Side-chain substitutions in a nanobody designed against a DUF3977 family protein

The starting design is a 123-residue nanobody modelled against strands and adjoining loops of a DUF3977 family protein. All structures and binding outcomes here are predictions, without experimental support.

Target sequence: MKKIYAEIGFGNDTFLSTEIEEDDNEYRMAKFMIPKKIKGIYFRFWIFKRVVILSSEKGLVFQRKDRNKLKILFGIQGTNDINN

Starting nanobody: EVQLVESGGGLVKPGGSLRLSCAASGFTFSNYIMAWFRQAPGKEREFVSAIWTDGITAYARSVKGRFTISRDNAKNSLYLQMNSLRAEDTAVYYCAAADASAQFVFRSDMKYWGQGTLVTVSS

In silico complex, binder last:
Amino acid sequence: MKKIYAEIGFGNDTFLSTEIEEDDNEYRMAKFMIPKKIKGIYFRFWIFKRVVILSSEKGLVFQRKDRNKLKILFGIQGTNDINN
Amino acid sequence: EVQLVESGGGLVKPGGSLRLSCAASGFTFSNYIMAWFRQAPGKEREFVSAIWTDGITAYARSVKGRFTISRDNAKNSLYLQMNSLRAEDTAVYYCAAADASAQFVFRSDMKYWGQGTLVTVSS
């Protein structure tokens, strides 16, 4: 399964980044690259150990983490998989 | 005829280092996204690292901080410096090239592949 997450904001290593997942592999590049087939958009806020995600696909999501971080991100989720 | 020829593989102890090279010919090297993939026995070929034409790099999570990709367009050569090697890095390493228009470095987007060089990390 090919998944693409294009992100803008604070908390990643770079202001603009794109994470790509192919099967069990993932990598990130310092570019904002919009997927060809958009599946959704989201805002992700990680403040200390708490994460709030506002997602077009899943609505409002709350998570707890065991690490303190600060992330404020806007993202586009999708794929470039145009297989028949 | 396009050729990608990997070299520099071998046997190394855990914690050791190796430098892989890939010599390219038959296409305009500077117009291609270059990448390293690897395949361990019984596993599918997996992404290791890539370098775009503008010099942007990416690394698989498992190798980030240990491996460094670089390219020399004047020599039509791609390199992978592998430090702090582990047993799980044992694989055949492949050089691969994608047209700059590919945007991403999925396995299916690679236009050319080398024949591979074996890296064995063993105590």

Numbering is sequential along each chain, with no antibody scheme. In the binder's CDR2, Trp52 lies on target Met29, Ala58 on Tyr27 and Ile56 on Lys31, which also pairs with binder Asp54. In CDR3, Phe104 rests against target Ile4, Ile20, Met33 and Asn80, and Phe106 against Lys2, Ile4, Ile20 and Glu22. Framework residues Phe47 and Arg61 engage target Tyr27 and Glu26, respectively. Each design is made from the current lead, initially this sequence, and compared with it.

1. Substituting tryptophan 52 to phenylalanine, threonine 57 to serine and alanine 58 to glycine improves predicted binding, and all three are carried forward. Phe52 meets target Lys31 and Met33, while binder Phe47 gains Met29. Binder Ser57 and Tyr59 form new main-chain hydrogen bonds with target Ala30 and Arg28, although CDR3 loses its bonds to target Tyr27 and Glu22. Removing the methyl group at 58 may let the backbones approach, but no substitution can be credited alone.

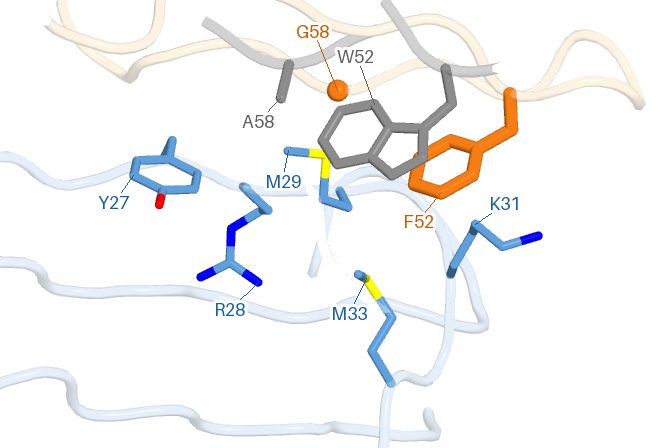
Tryptophan 52 to phenylalanine and alanine 58 to glycine, with old side chains gray, new ones orange, and target Tyr27, Arg28, Met29, Lys31 and Met33 blue. Dashes in these pictures mark polar contacts in a single prediction; the text follows the consensus of the predictions, so the two can differ.

2. Glycine 58 to glutamine is strongly disfavored by the calculation. Gly58 only grazes target Arg28 and Met29, and the variant cannot be placed reliably. Because this position lies between the newly bonded residues, a long side chain probably forces the backbones apart.

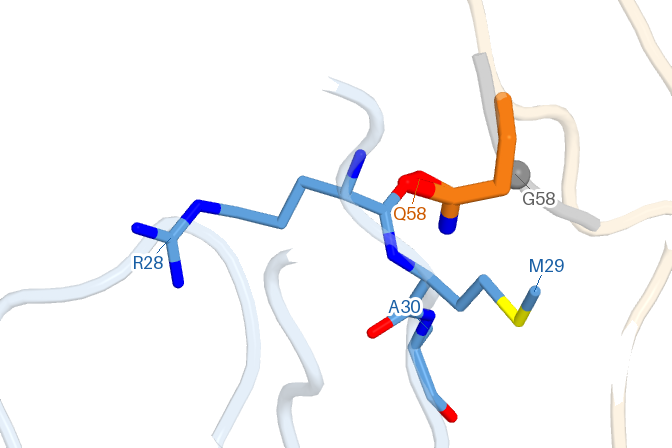
Glycine 58 to glutamine beside target Arg28, Met29 and Ala30.

3. With phenylalanine 52 to tryptophan, glutamine 103 to isoleucine and phenylalanine 106 to tyrosine, predicted affinity decreases sharply. In the current lead, Phe52 contacts target Lys31 and Met33, Gln103 brushes Met33, and Phe106 lies among Lys2, Ile20, Tyr27 and Asn80. No dependable complex emerges. Either enlarged ring might crowd its site, but the effects cannot be separated.

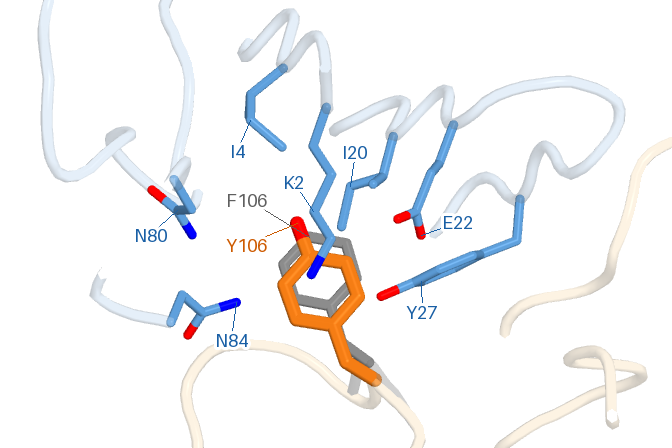
Phenylalanine 106 to tyrosine among target Lys2, Ile20, Tyr27 and Asn80.

4. Isoleucine 56 to tyrosine reduces predicted binding. Ile56 rests on target Ala30 and Lys31, whereas the variant's position is uncertain. A bulky ring may be difficult to accommodate against this target loop.

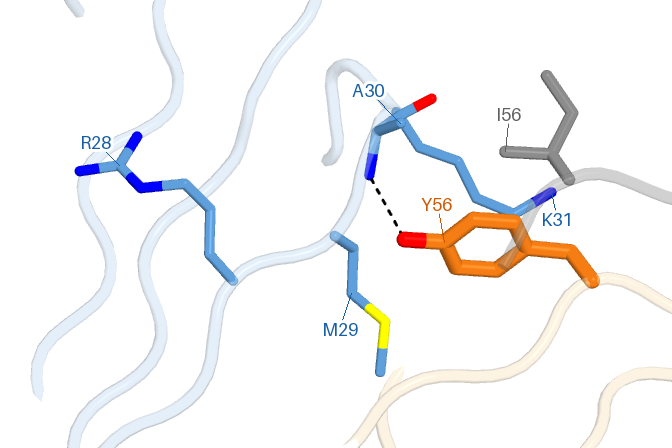
Isoleucine 56 to tyrosine alongside target Arg28 through Lys31.

5. The design carrying phenylalanine 106 to tryptophan is inferior by the score. The phenyl ring fits between target Lys2, Ile20, Tyr27 and Asn80, and no trustworthy arrangement is found with the larger indole. Aromatic character alone therefore seems insufficient here.

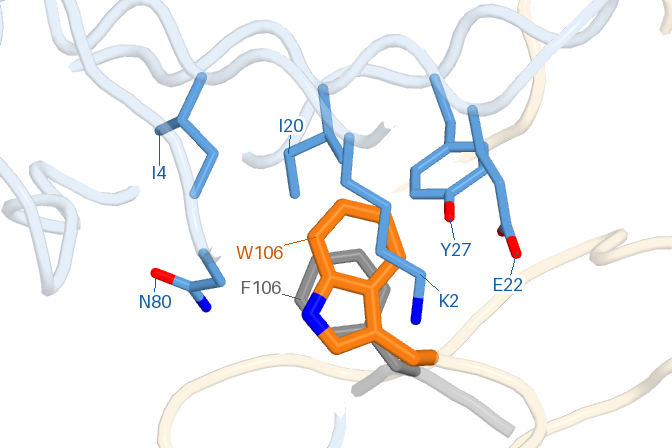
Phenylalanine 106 to tryptophan with target Lys2, Ile20, Tyr27 and Asn80.

6. Changing phenylalanine 104 to valine decreases predicted affinity. Phe104 spans target Ile4, Ile20, Met33 and Asn80, a largely hydrophobic patch. Valine is also nonpolar but is probably too short to cover it, though the model is too uncertain to show its contacts.

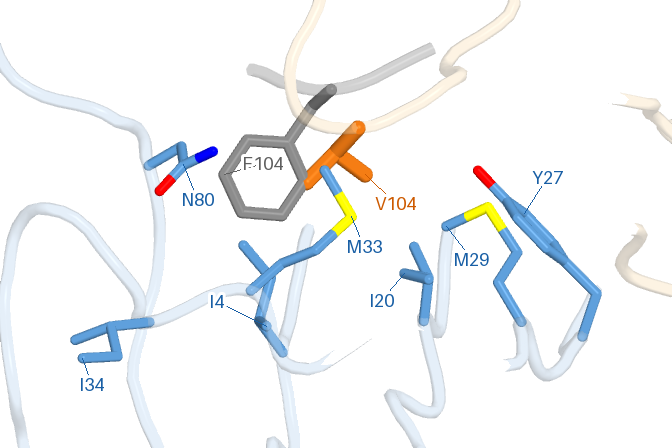
Phenylalanine 104 to valine near target Ile4, Ile20, Met33 and Asn80.

7. For phenylalanine 52 to proline, predicted binding is greatly reduced. The ring that lies against target Lys31 and Met33 is removed, and the binder has no well-defined placement. Proline also lacks a backbone amide hydrogen and may distort the start of CDR2.

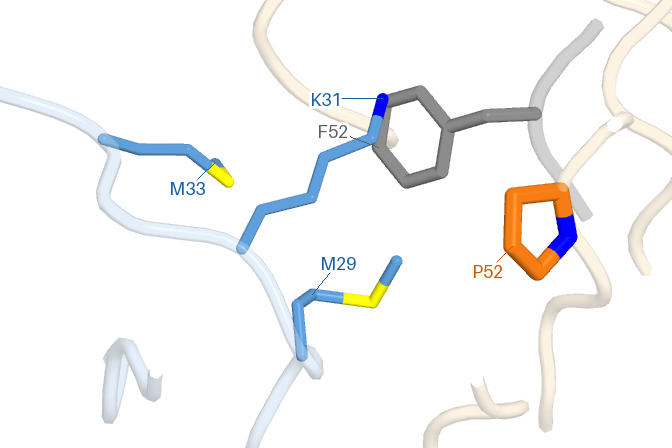
Phenylalanine 52 to proline facing target Met29, Lys31 and Met33.

8. Glycine 58 to leucine is far inferior by the score. Glycine's light approach to target Arg28 and Met29 gives way to an unresolved interface. Since nonpolar leucine fares like polar glutamine, size is the likelier obstacle.

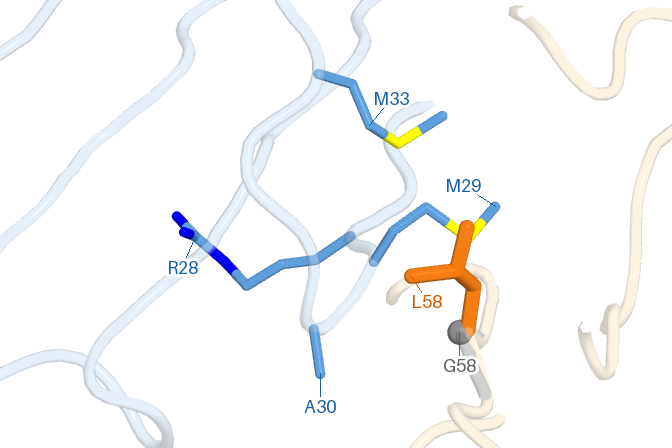
Glycine 58 to leucine, superimposed on the earlier design's placement, with target Arg28, Met29, Ala30 and Met33.

9. Phenylalanine 106 to leucine is disfavored by the calculation, and no reliable contacts can be assigned to the variant. Leucine preserves hydrophobicity but presumably cannot reproduce the flat surface that the ring offers target Lys2, Ile20, Tyr27 and Asn80.

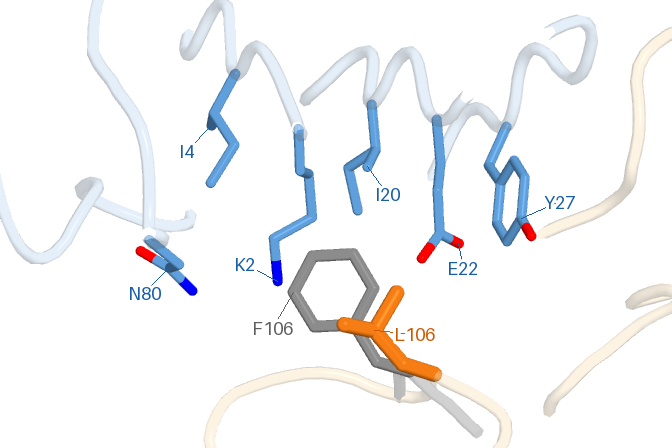
Phenylalanine 106 to leucine amid target Lys2, Ile20, Tyr27 and Asn80.

10. On substituting phenylalanine 106 to aspartate, predicted affinity decreases. Asp106 forms a salt bridge with target Lys2 and a hydrogen bond with Tyr27, and binder Phe52 gains target Met29. However, position 106 no longer touches target Ile20 or Asn80, suggesting that the polar gains do not repay the lost packing.

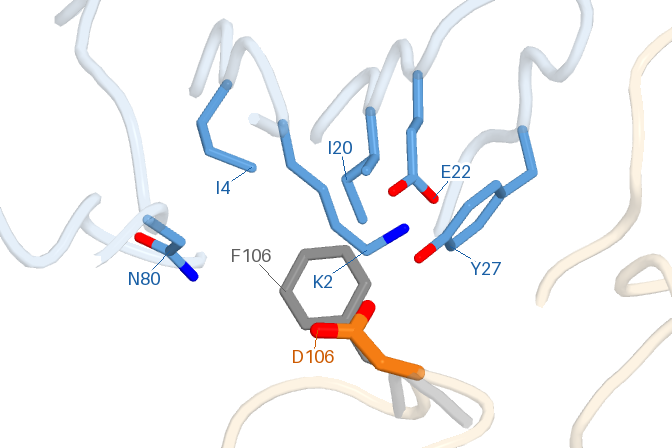
Phenylalanine 106 to aspartate near target Lys2, Ile20, Glu22 and Tyr27.

11. Phenylalanine 106 to lysine greatly reduces predicted binding, leaving no credible arrangement of the complex. A flexible cation replaces the ring next to target Lys2 and Ile20, plausibly adding charge repulsion to the loss of hydrophobic contact.

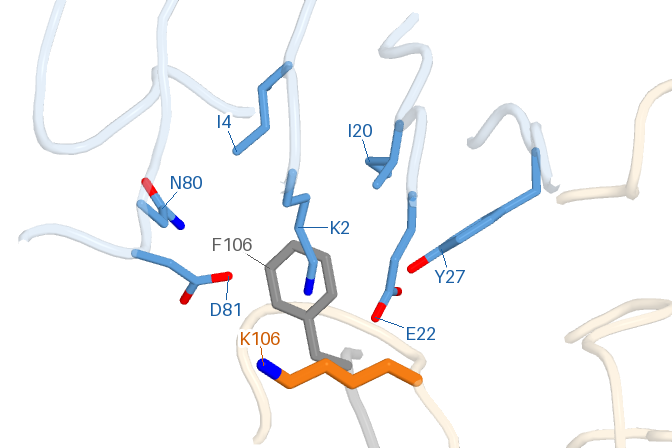
Phenylalanine 106 to lysine with target Lys2, Ile20, Tyr27 and Asp81.

12. Isoleucine 56 to threonine is favored by the calculation and enters the current lead. Where isoleucine presses on target Ala30 and Lys31, threonine only skims them, so the contacts do not explain the gain. A smaller, more polar residue may simply suit this position better.

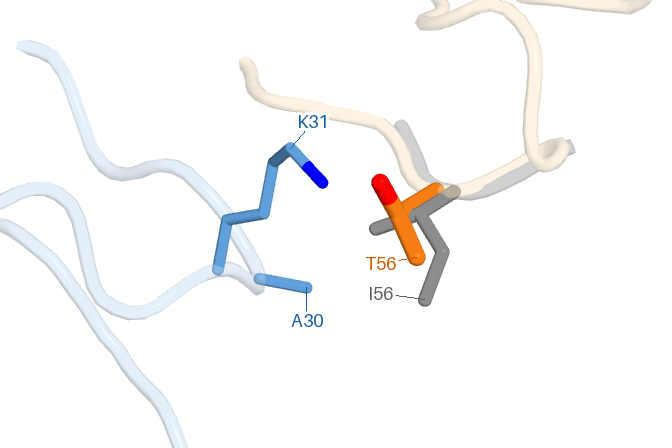
Isoleucine 56 to threonine beside target Ala30 and Lys31.

13. With serine 108 to glutamate, predicted affinity increases, and the substitution is retained. Ser108 hydrogen-bonds to target Lys2 in the starting design but has no persistent partner by this stage. Glu108 forms a salt bridge with that lysine, so its reach and charge apparently add an attraction without sacrificing the Phe106 ring.

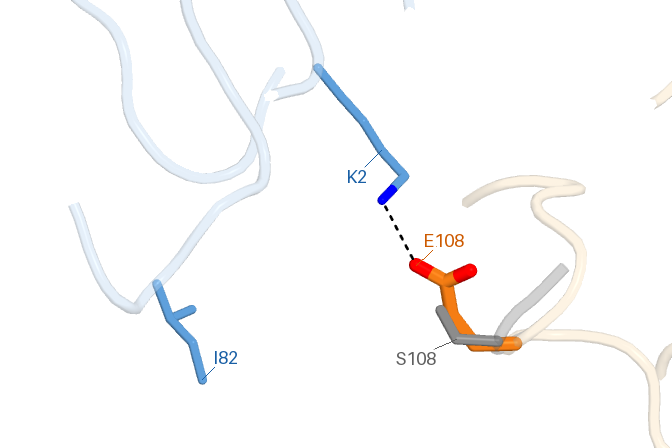
Serine 108 to glutamate near target Lys2 and Ile82.

14. Phenylalanine 106 to glutamate is strongly disfavored by the calculation. Glu106 pairs with target Lys2, but the ring's contacts with Ile20 and Tyr27 disappear, as does the salt bridge from binder Glu108. The two carboxylates seem to compete for one lysine, so packing is surrendered for little return.

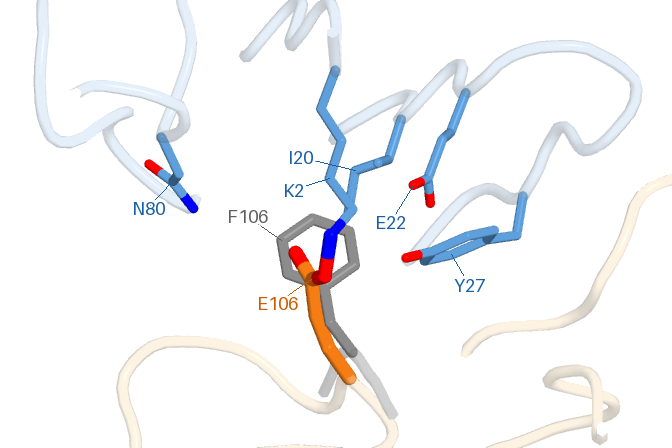
Phenylalanine 106 to glutamate among target Lys2, Ile20, Glu22 and Tyr27.

15. The design carrying valine 105 to proline is superior by the score and becomes the current lead. Both residues lie on target Met29, and binder Phe104 loses target Ile20, so added contact is not the explanation. Proline may instead restrain CDR3 in a shape that presents the flanking phenylalanines well.

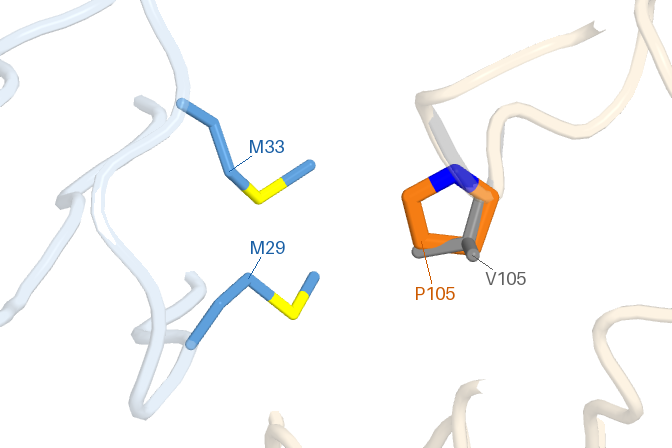
Valine 105 to proline next to target Met29 and Met33.

16. Changing phenylalanine 104 to asparagine reduces predicted binding. Of the ring's target partners Ile4, Met33 and Asn80, asparagine keeps only Met33. Binder Phe52 also loses target Met33, and Phe106 loses Asn80, which suggests that a large nonpolar residue at 104 helps seat its neighbors.

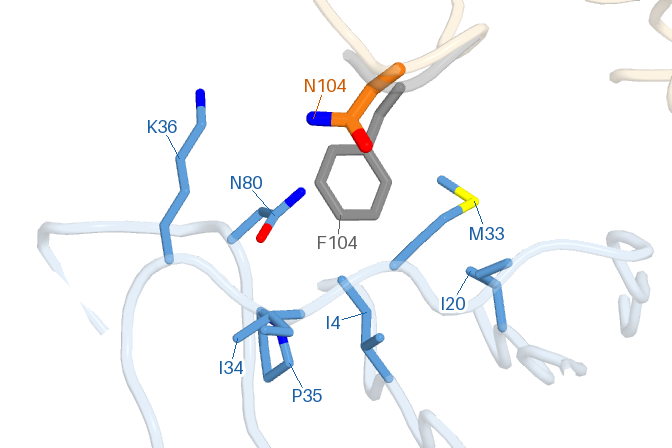
Phenylalanine 104 to asparagine with target Ile4, Ile20, Met33 and Asn80.

17. Together, serine 57 to phenylalanine, phenylalanine 104 to tyrosine and proline 105 to isoleucine decrease predicted affinity markedly. Position 57 keeps its backbone bond to target Ala30, and 105 still meets Met29. Tyr104 exchanges target Ile4 for Lys36 and a hydrogen bond to the Ile34 backbone, while binder Glu108 comes near the like-charged target Glu22. A displaced ring, a looser loop or repulsion could each contribute.

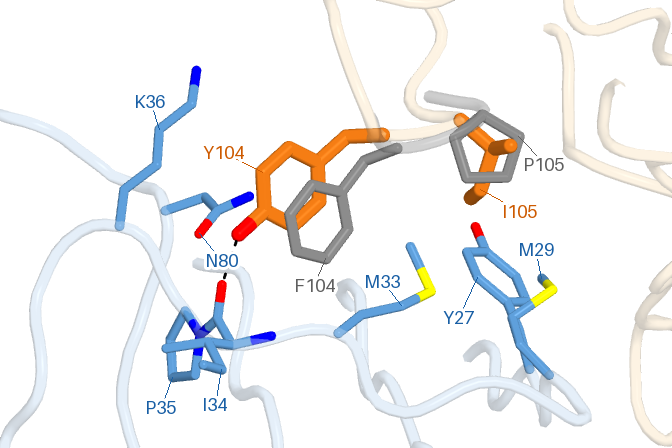
Phenylalanine 104 to tyrosine and proline 105 to isoleucine near target Met29, Met33, Ile34 and Lys36.

18. The combination of threonine 56 to phenylalanine, proline 105 to leucine and glutamate 108 to tryptophan is far inferior by the score. It adds bulk beside target Ala30 and Lys31, releases the proline restraint over Met29 and removes the charge paired with Lys2. The resulting geometry is uncertain, and the loss cannot be apportioned.

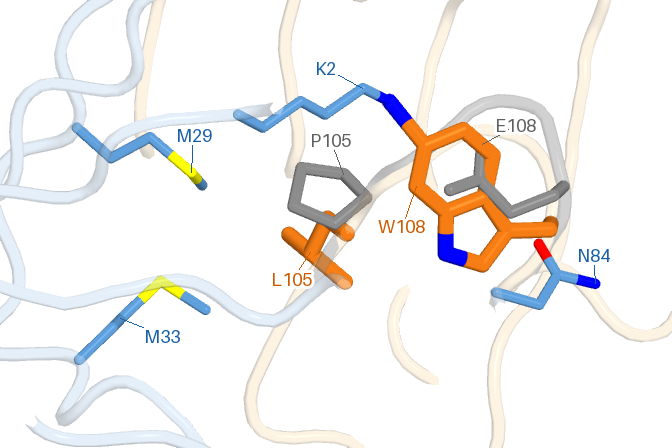
Glutamate 108 to tryptophan and proline 105 to leucine with target Lys2, Met29, Met33 and Asn84.

19. With threonine 56 to arginine, glycine 58 to threonine and phenylalanine 104 to methionine, predicted binding is greatly reduced. No convincing complex is obtained. Crowding against target Arg28 and Met29 would agree with the other substitutions of Gly58, but a cation near target Lys31 or loss of the ring on Ile4 and Met33 may also matter.

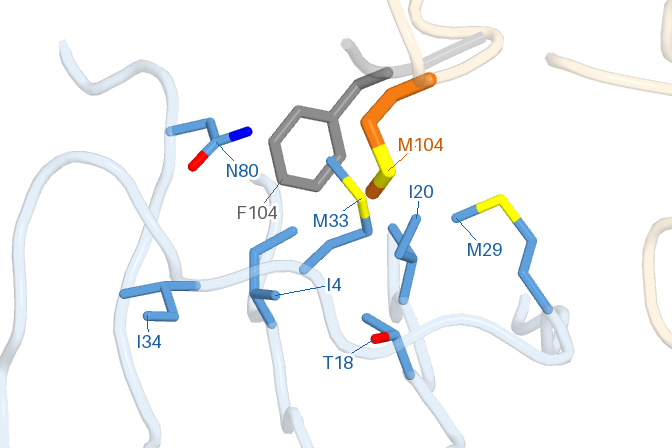
Phenylalanine 104 to methionine among target Ile4, Ile20, Met33 and Asn80.

The best design overall is design 15, which is far superior to the start by the score and has a confidently predicted interface. It carries Phe52, Thr56, Ser57, Gly58, Pro105 and Glu108.

Final nanobody: EVQLVESGGGLVKPGGSLRLSCAASGFTFSNYIMAWFRQAPGKEREFVSAIFTDGTSGYARSVKGRFTISRDNAKNSLYLQMNSLRAEDTAVYYCAAADASAQFPFREDMKYWGQGTLVTVSS

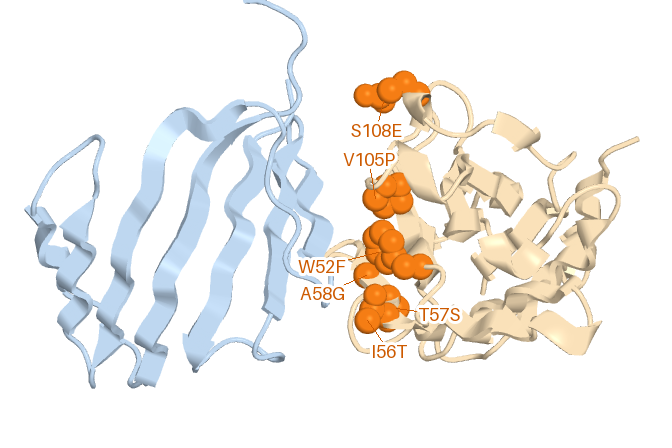
The whole final complex, with the target pale blue, the binder pale orange and side chains that differ from the start as orange spheres.

The predictions favor a binder that pairs its backbone with the target's, through Ser57, Tyr59 and Arg61 against target Ala30, Arg28 and Glu26. Glycine at 58 appears to make room for this pairing, and threonine is preferred to isoleucine or tyrosine at 56. Nonpolar rings supply most of the packing: Phe47 on target Tyr27 and Met29, Phe52 on Met29, Lys31 and Met33, Phe104 on Ile4, Met33 and Asn80, and Phe106 on Lys2, Ile20 and Asn80, with proline favored at 105. Around them, binder Asp54, Arg61 and Glu108 complement the charges of target Lys31, Glu26 and Lys2.

The calculations disfavor bulk at 58, a large ring at 56, proline at 52, smaller residues at 104 and every replacement tried at 106. Against this target, a salt bridge is predicted to help when it comes from an otherwise idle position, and to cost more than it returns when it replaces a well-packed phenylalanine.